Target, bacterial anthranilate synthase component 1 (possibly a single domain of it): MTVHDRWVTTHPIAGTRWRGHTDEEDILLEKELLEDDKERAEHLMLVDLGRNDLGRVCVPGTVRVEDYSHIERYSHVMHLVSTVTGMLAEGRTALDAVTACFPAGTLSGARRCGRWS

Starting antibody Fv: VH: DVQLQESGPSLVKPSQTLSLTCSVTGDSITNDYWSWIRKFPGNRLEYMGYVVDEELIYYNPSLKSRISITRDTSKNQYYLDLNSVTTEDTATYYCANGNVGYWGQGTLVTVSA VL: DIVLTQSPATLSVTPGNSVSLSCRASQSVSIQVHWYQQKSHESPRLLIKYASFRASGIPSRFRGRGRGTRFRLSINSVETEDFGMYFCQQDLPDSTTFGGGTKLEIK

Folding the sequences together gives this model.
């Protein structure tokens, strides 16, 4: 989660594969991840819940899913990642956004807001 | 395979509370969030709300003063209570999960004197 | 509230032909539009989530596009099982609404 000029940006992450040892293997792993029904369902749930968590601390109507379920590659892993943004309501702080996303540990609380900063 | 089934009265009198149960089989209700949706005569759909757990509940603002959605993990069920119904609440009520398109078969509830 | 306007209200098509269904929002909803199919005597079925992502088990002939206020659902080579009602939904956190639907029927 990041906050810049009262805009909060979160990156819900679900679904993981190791990186391939070859480009061909890496592409196959990406396809496998994109087509995995269980990972897709988990990612969808995390995005839906993550946007509503932000809705509690953002100006009504400003929370948007800007990108949904794209692959991000890292040194050793790849993930399904989405981007959710919103404008902090007046009187709310970055701590309020973290608190809205963090303490609800029923499904996968740490994942609902994506990467922690 | 997840299956959902609505149960409850098909007829409710005005000013009473409409109470419905959704029974979920094939998975634990703790693994998802769960929705109520209704379809009015004339094919208009309305999303009513969802429950994740006791702390994470969403209600459509148009219903917020009248609606309650709760769950019972020991029975693998979740519930809709809609207070102070009128004839305008006559609709087919569906339970559903929101992410994979599992829907119950729907139950028609008529509000009539 | 955000109004979703679906057009046309009815679309007649011969099986094998392709169609495109429109959903317009009264204000921007980014990509938060979802598409549902409902056949006679059946429950609704999710087709597309977040404008363009097919739900599990949905044939590749169904494709969604759009961002902002203009969204489309395309069905390439319509099959007889595709006839029925199609609804778009927007679900911004402070508002959730459905369009009035498009009926897809045999010509």
């Amino acid at each position: 989660m990041t906050v810049h000029d009262r805009w909060v940006t979160t990156h819900p992450i679900a679904g993981t594969r190791w990186r391939g040892h070859t480009d061909e293997e890496d592409i196959l792993l990406e396809k496998e991840l994109l087509e995995d029904d269980k990972e897709r369902a988990e990612h969808l749930m995390l995005v839906d819940l993550g946007r509503n968590d932000l809705g509690r601390v953002c100006v009504p109507g400003t929370v948007r899913v800007e990108d949904y379920s794209h692959i991000e590659r890292y040194s050793h892993v790849m993930h399904l990642v989405s981007t959710v943004t919103g404008m902090l309501a007046e009187g709310r702080t970055a701590l309020d956004a973290v608190t809205a996303c963090f303490p609800a540990g029923t499904l996968s609380g740490a994942r609902r807001c994506g990467r922690w900063s | 395979d997840v299956q959902l089934q609505e149960s409850g009265p098909s007829l409710v009198k005005p000013s009473q509370t409409l109470s419905l149960t959704c029974s979920v089989t094939g998975d634990s209700i703790t693994n998802d969030y769960w929705s109520w949706i209704r379809k009015f005569p004339g094919n208009r759909l309305e999303y009513m709300g969802y429950v994740v757990d006791e702390e994470l509940i969403y209600y459509n603002p148009s219903l917020k003063s009248r609606i309650s959605i709760t769950r019972d993990t020991s029975k693998n069920q979740y519930y809709l209570d809609l207070n102070s119904v009128t004839t305008e609440d006559t609709a087919t009520y569906y339970c559903a999960n929101g992410n994979v398109g599992y829907w119950g078969q729907g139950t028609l509830v008529t509000v009539s004197a | 509230d955000i109004v979703l306007t679906q057009s046309p209200a009815t679309l007649s098509v011969t099986p094998g032909n392709s169609v495109s269904l429109s959903c317009r929002a009264s204000q921007s909803v980014s990509i938060q539009v979802h598409w549902y199919q409902q056949k006679s005597h059946e429950s609704p079925r999710l087709l597309i989530k977040y404008a363009s992502f097919r739900a599990s088990g949905i044939p590749s002939r169904f494709r969604g596009r759009g961002r902002g206020t203009r969204f489309r659902l395309s069905i390439n080579s319509v099959e007889t099982e595709d006839f029925g009602m199609y609804f778009c939904q927007q679900d911004l956190p402070d508002s959730t609404t459905f369009g009035g639907g498009t009926k897809l029927e045999i010509k």

The site comprised a helical stretch of the target from D37 to R56, a loop around P60, and a strand from R64 to S69. The heavy chain faced the helix, while the light chain spanned all three. Antibody residues are marked heavy or light, and numbering is sequential along each chain. All structures and binding outcomes were computed, not measured.

## Trial 1: heavy V52D, light D91S

Combining heavy V52D with light D91S greatly reduced predicted binding. In the parent sequence (the best design so far), heavy V52 lay against target L49, and light D91 formed a salt bridge with target R51, though close to the like-charged target D48. The variant could not be placed reliably, and either the new charge or the missing one may have been responsible.

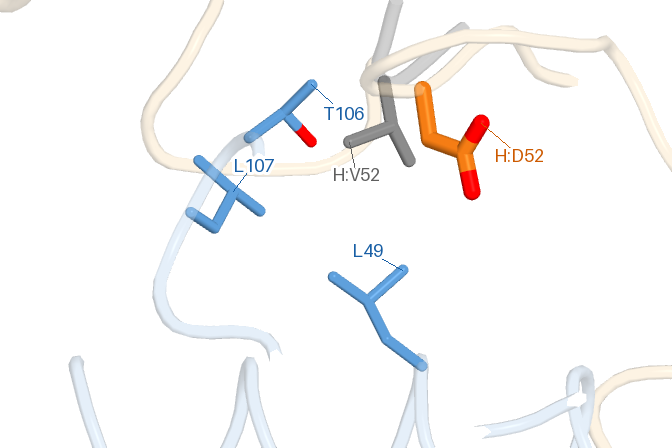
Heavy V52D laid onto the parent pose near target L49, T106 and L107, with the old side chain gray, the new one orange and target residues blue. Each close-up shows one of several predicted models, with close polar atoms joined by dashes; only those that persist from model to model count as bonds in the text.

## Trial 2: light D91N

Light D91N alone reduced predicted binding and left the pose uncertain. Asparagine keeps the size of aspartate without its charge, suggesting that attraction to target R51 outweighed any repulsion from target D48.

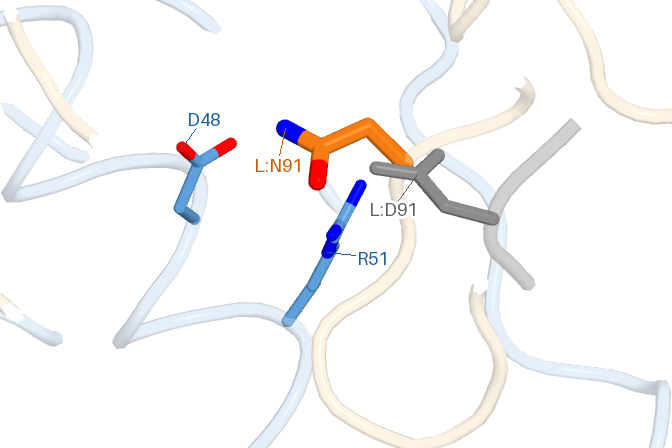
Light D91N laid onto the parent pose, with target D48 and R51.

## Trial 3: heavy L56I, light R54S and D91Q

With heavy L56I, light R54S and light D91Q, predicted binding was sharply reduced. Heavy L56 had touched target R56, and the light R54 backbone had hydrogen-bonded to target R40. No dependable complex emerged. Losing the charge at light 91 was a plausible cause, but the changes were not separated.

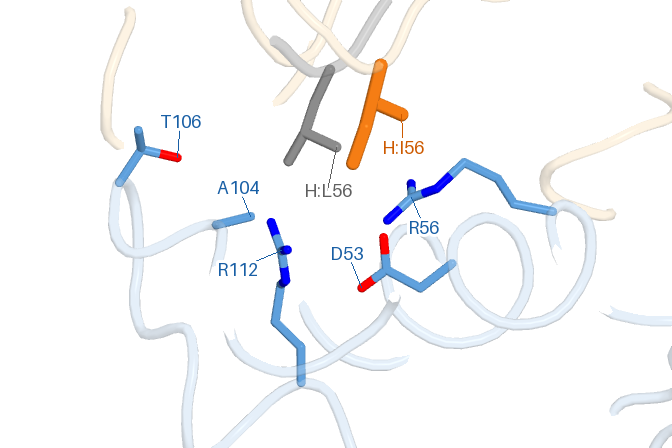
Heavy L56I laid onto the parent pose near target D53, R56 and R112.

## Trial 4: light Q32L

The single change light Q32L greatly reduced predicted binding. The glutamine had rested against target V65 and hydrogen-bonded to its backbone. A leucine side chain cannot make that bond, which may explain why the variant found no convincing pose.

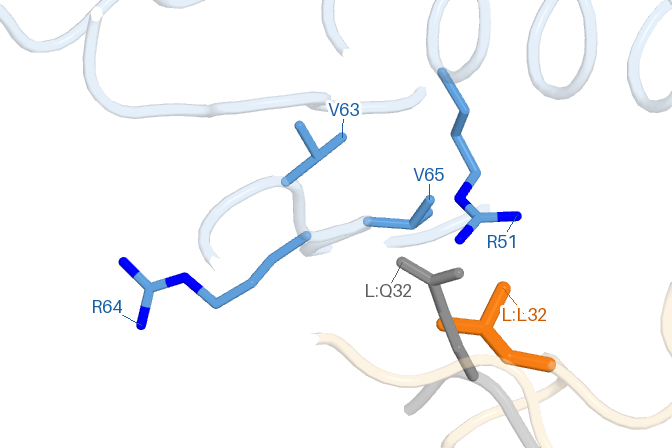
Light Q32L with target R51, V63, R64 and V65.

## Trial 5: light D91A

Light D91A left predicted binding greatly reduced, with no reliable placement. Alanine offers target R51 neither a charge nor a polar side chain, so the result again pointed to the value of the salt bridge.

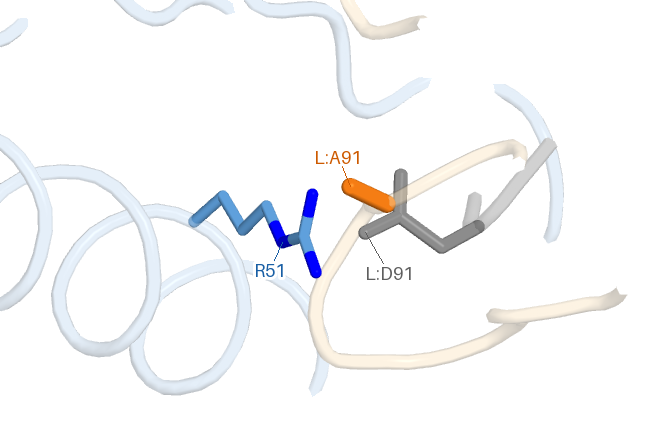
Light D91A laid onto the parent pose beside target R51.

## Trial 6: heavy N31P

After heavy N31P, predicted binding was essentially unchanged. The asparagine had only grazed target M45 and L107, and the proline was similarly marginal near target L49, N52 and R56. Other heavy residues gained contacts with target N52 and G55 without evident benefit, and the starting design remained the parent sequence.

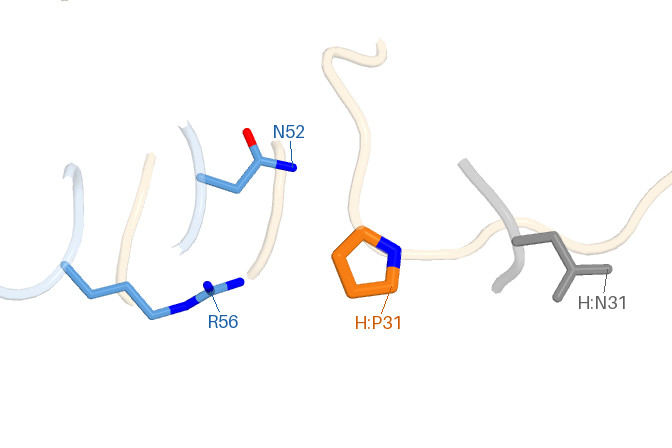
Heavy N31P near target N52 and R56, with the parent laid onto the new pose.

## Trial 7: heavy L56F, light Q32N

Together, heavy L56F and light Q32N improved predicted binding, and both were carried forward. The larger phenylalanine kept the contact with target R56 and also reached target L49, D53 and R112. Light N32, shorter than glutamine but still an amide, preserved the hydrogen bond to the target V65 backbone, and light P93 gained contact with target G55. The broader packing may have helped, although neither change was tried alone.

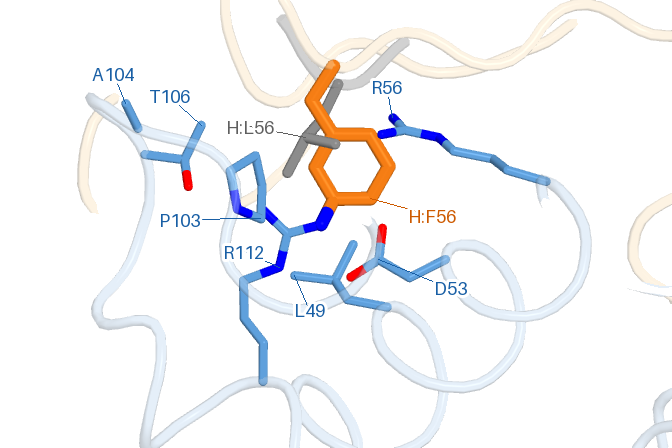
Heavy L56F among target residues including L49, D53, R56 and R112.

## Trial 8: heavy N99V, light K49M and R54D

The combination of heavy N99V, light K49M and light R54D improved predicted binding and became the parent sequence. Heavy V99 only brushed target L44, against which the asparagine had packed. Light M49 gave up the lysine's salt bridge to target D48, but kept contact with target L44 and added Y68, both suitable neighbours for a nonpolar chain. Light 54 still bonded to target R40 through its own backbone.

The pose also shifted. Heavy D53 gained a salt bridge with target R56 and heavy F56 met target G55, while heavy D32 approached the like-charged target D48 and some packing on target L44, L49 and R64 was lost. The gain could not be assigned to one change.

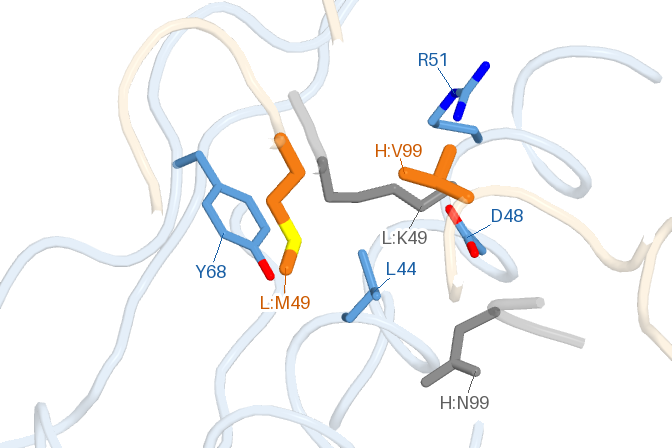
Light K49M and heavy N99V with target L44, D48, R51 and Y68.

## Trial 9: heavy V52A

Heavy V52A reduced predicted binding. The valine by now sat against target N52, whereas alanine made no consistent contact, probably because it was too short. New packing of light P93 against target R51 did not compensate.

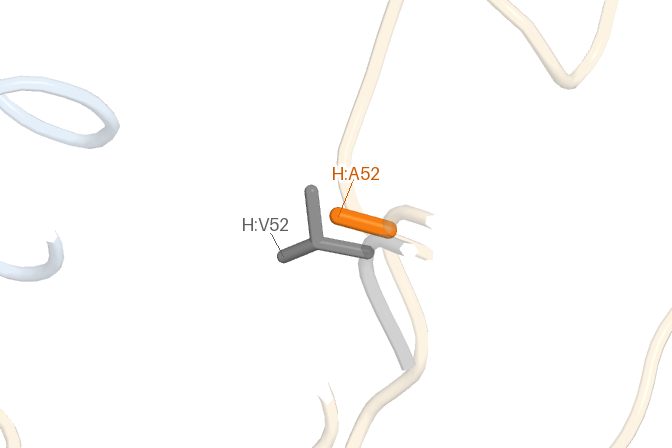
Heavy V52A, with the parent laid onto the new pose and no target residue close enough to draw.

## Trial 10: light F53I and P93E

When light F53I was paired with light P93E, predicted binding was greatly reduced. The phenylalanine had contacted target Y68 and S69, and the proline target V63. Lost aromatic packing or a looser, more acidic loop could have contributed, but the modelled complex was too uncertain to say.

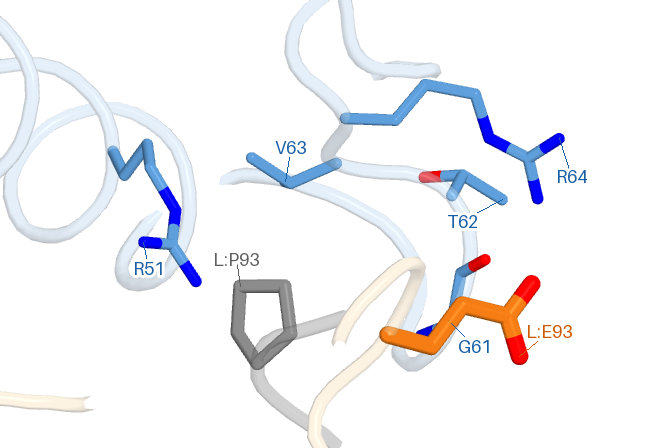
Light P93E laid onto the parent pose near target R51, V63 and R64.

## Trial 11: heavy F56M

Heavy F56M improved predicted binding and entered the parent sequence. In the shifted pose, phenylalanine had covered target N52 and G55; methionine kept both and added target R56, perhaps because a flexible chain followed the helix more closely. Heavy Y33 gained a hydrogen bond to the target N52 backbone and light P93 met target R51, while light D94 lost its bond to the target G61 backbone.

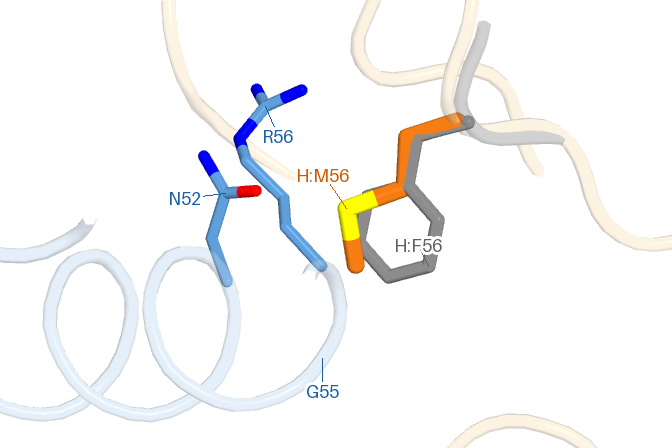
Heavy F56M with target N52, G55 and R56.

## Trial 12: light M49F, D91E and P93Y

Light M49F, D91E and P93Y together sharply reduced predicted binding. Light M49 had contacted target L44, while light D91 and P93 both engaged target R51. Glutamate retained the charge, but all three replacements were larger, so crowding was possible. Without a trustworthy pose, the cause remained open.

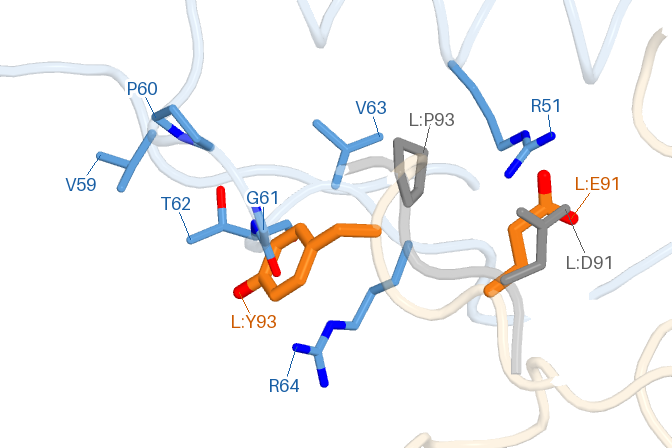
Light P93Y and D91E laid onto the parent pose, with target R51 and V59 through R64.

## Trial 13: light S30T

With light S30T, predicted binding was reduced. Serine had hydrogen-bonded to target E66 and the target V65 backbone. Threonine kept only the backbone bond and leaned against target R64 and E66, packing that apparently did not repay the lost bond.

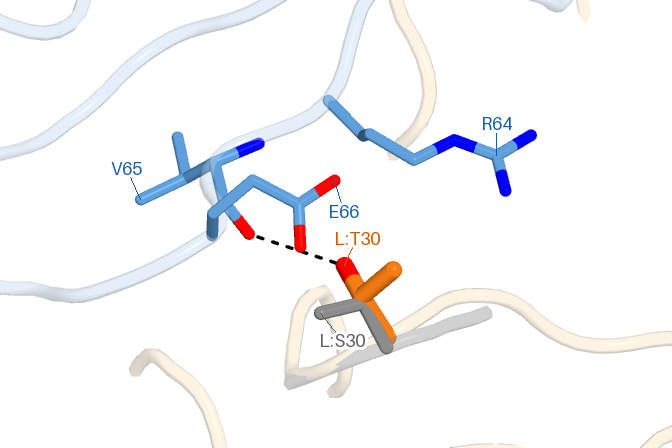
Light S30T with target R64, V65 and E66.

## Trial 14: light S30R

Light S30R greatly reduced predicted binding, and the variant could not be positioned with confidence. Arginine was probably too long to reproduce the serine's bonds to the strand, and may also have been repelled by target R64.

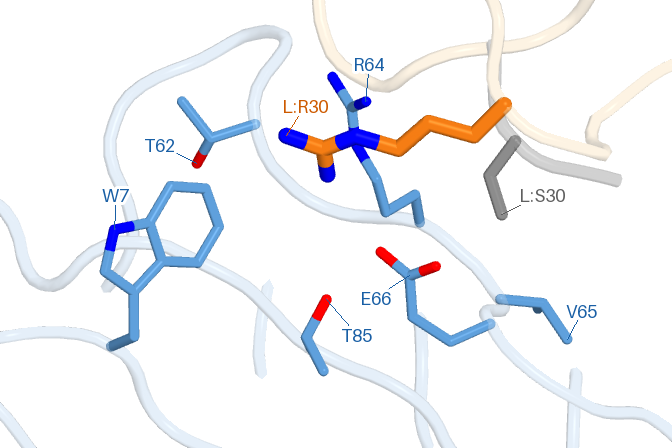
Light S30R laid onto the parent pose near target R64, V65 and E66.

## Trial 15: heavy V52T and D53R

Heavy V52T with heavy D53R left predicted binding greatly reduced. Threonine scarcely reached target N52, the valine's partner, and heavy Y33 and M56 also lost their contacts with it. Heavy R53 touched target L49, but forfeited the salt bridge to target R56 and lay near the positive target R112. The charge reversal was a likely contributor, though it was not isolated.

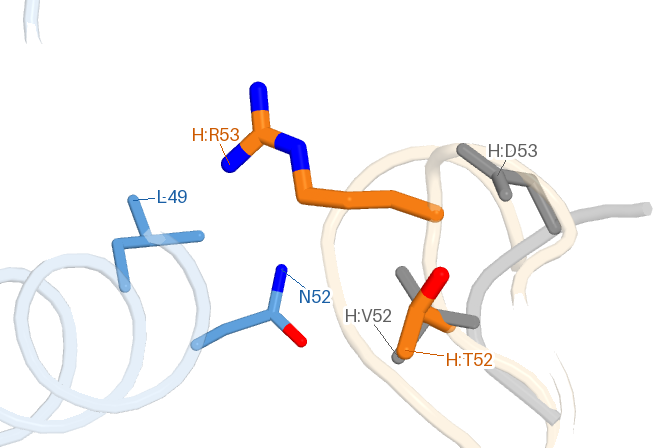
Heavy D53R and V52T near target L49 and N52, with the parent laid onto the new pose.

## Final design and site preferences

The best design came from trial 11: VH: DVQLQESGPSLVKPSQTLSLTCSVTGDSITNDYWSWIRKFPGNRLEYMGYVVDEEMIYYNPSLKSRISITRDTSKNQYYLDLNSVTTEDTATYYCANGVVGYWGQGTLVTVSA VL: DIVLTQSPATLSVTPGNSVSLSCRASQSVSINVHWYQQKSHESPRLLIMYASFDASGIPSRFRGRGRGTRFRLSINSVETEDFGMYFCQQDLPDSTTFGGGTKLEIK

It differed from the start by heavy L56M and N99V and light Q32N, K49M and R54D. Predicted binding was greatly improved overall, and the interface was modelled with moderate confidence.

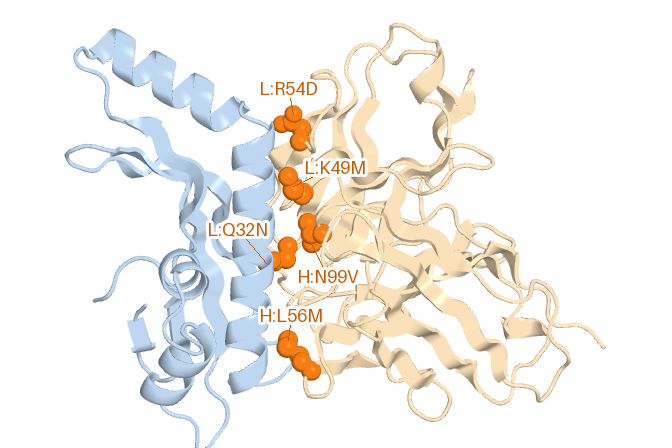
The whole final complex, with the target pale blue, the antibody pale orange and side chains that differ from the start as orange spheres.

Along the target strand, the predictions favored compact hydrogen-bonding side chains: serine at light 30 and an amide at light 32, both reaching the target V65 backbone. At the helix they favored aspartate at light 91 opposite target R51, with valine at heavy 52 against target N52 and methionine at heavy 56 across target N52, G55 and R56. Support came only from combined changes for aspartate at heavy 53 opposite target R56, nonpolar side chains at light 49 and heavy 99 around target L44, and retention of light F53 and P93. The predictions argued against neutralizing light 91, enlarging light 30, placing leucine at light 32 or shortening heavy 52, and, less directly, against positive charge near the target's arginines.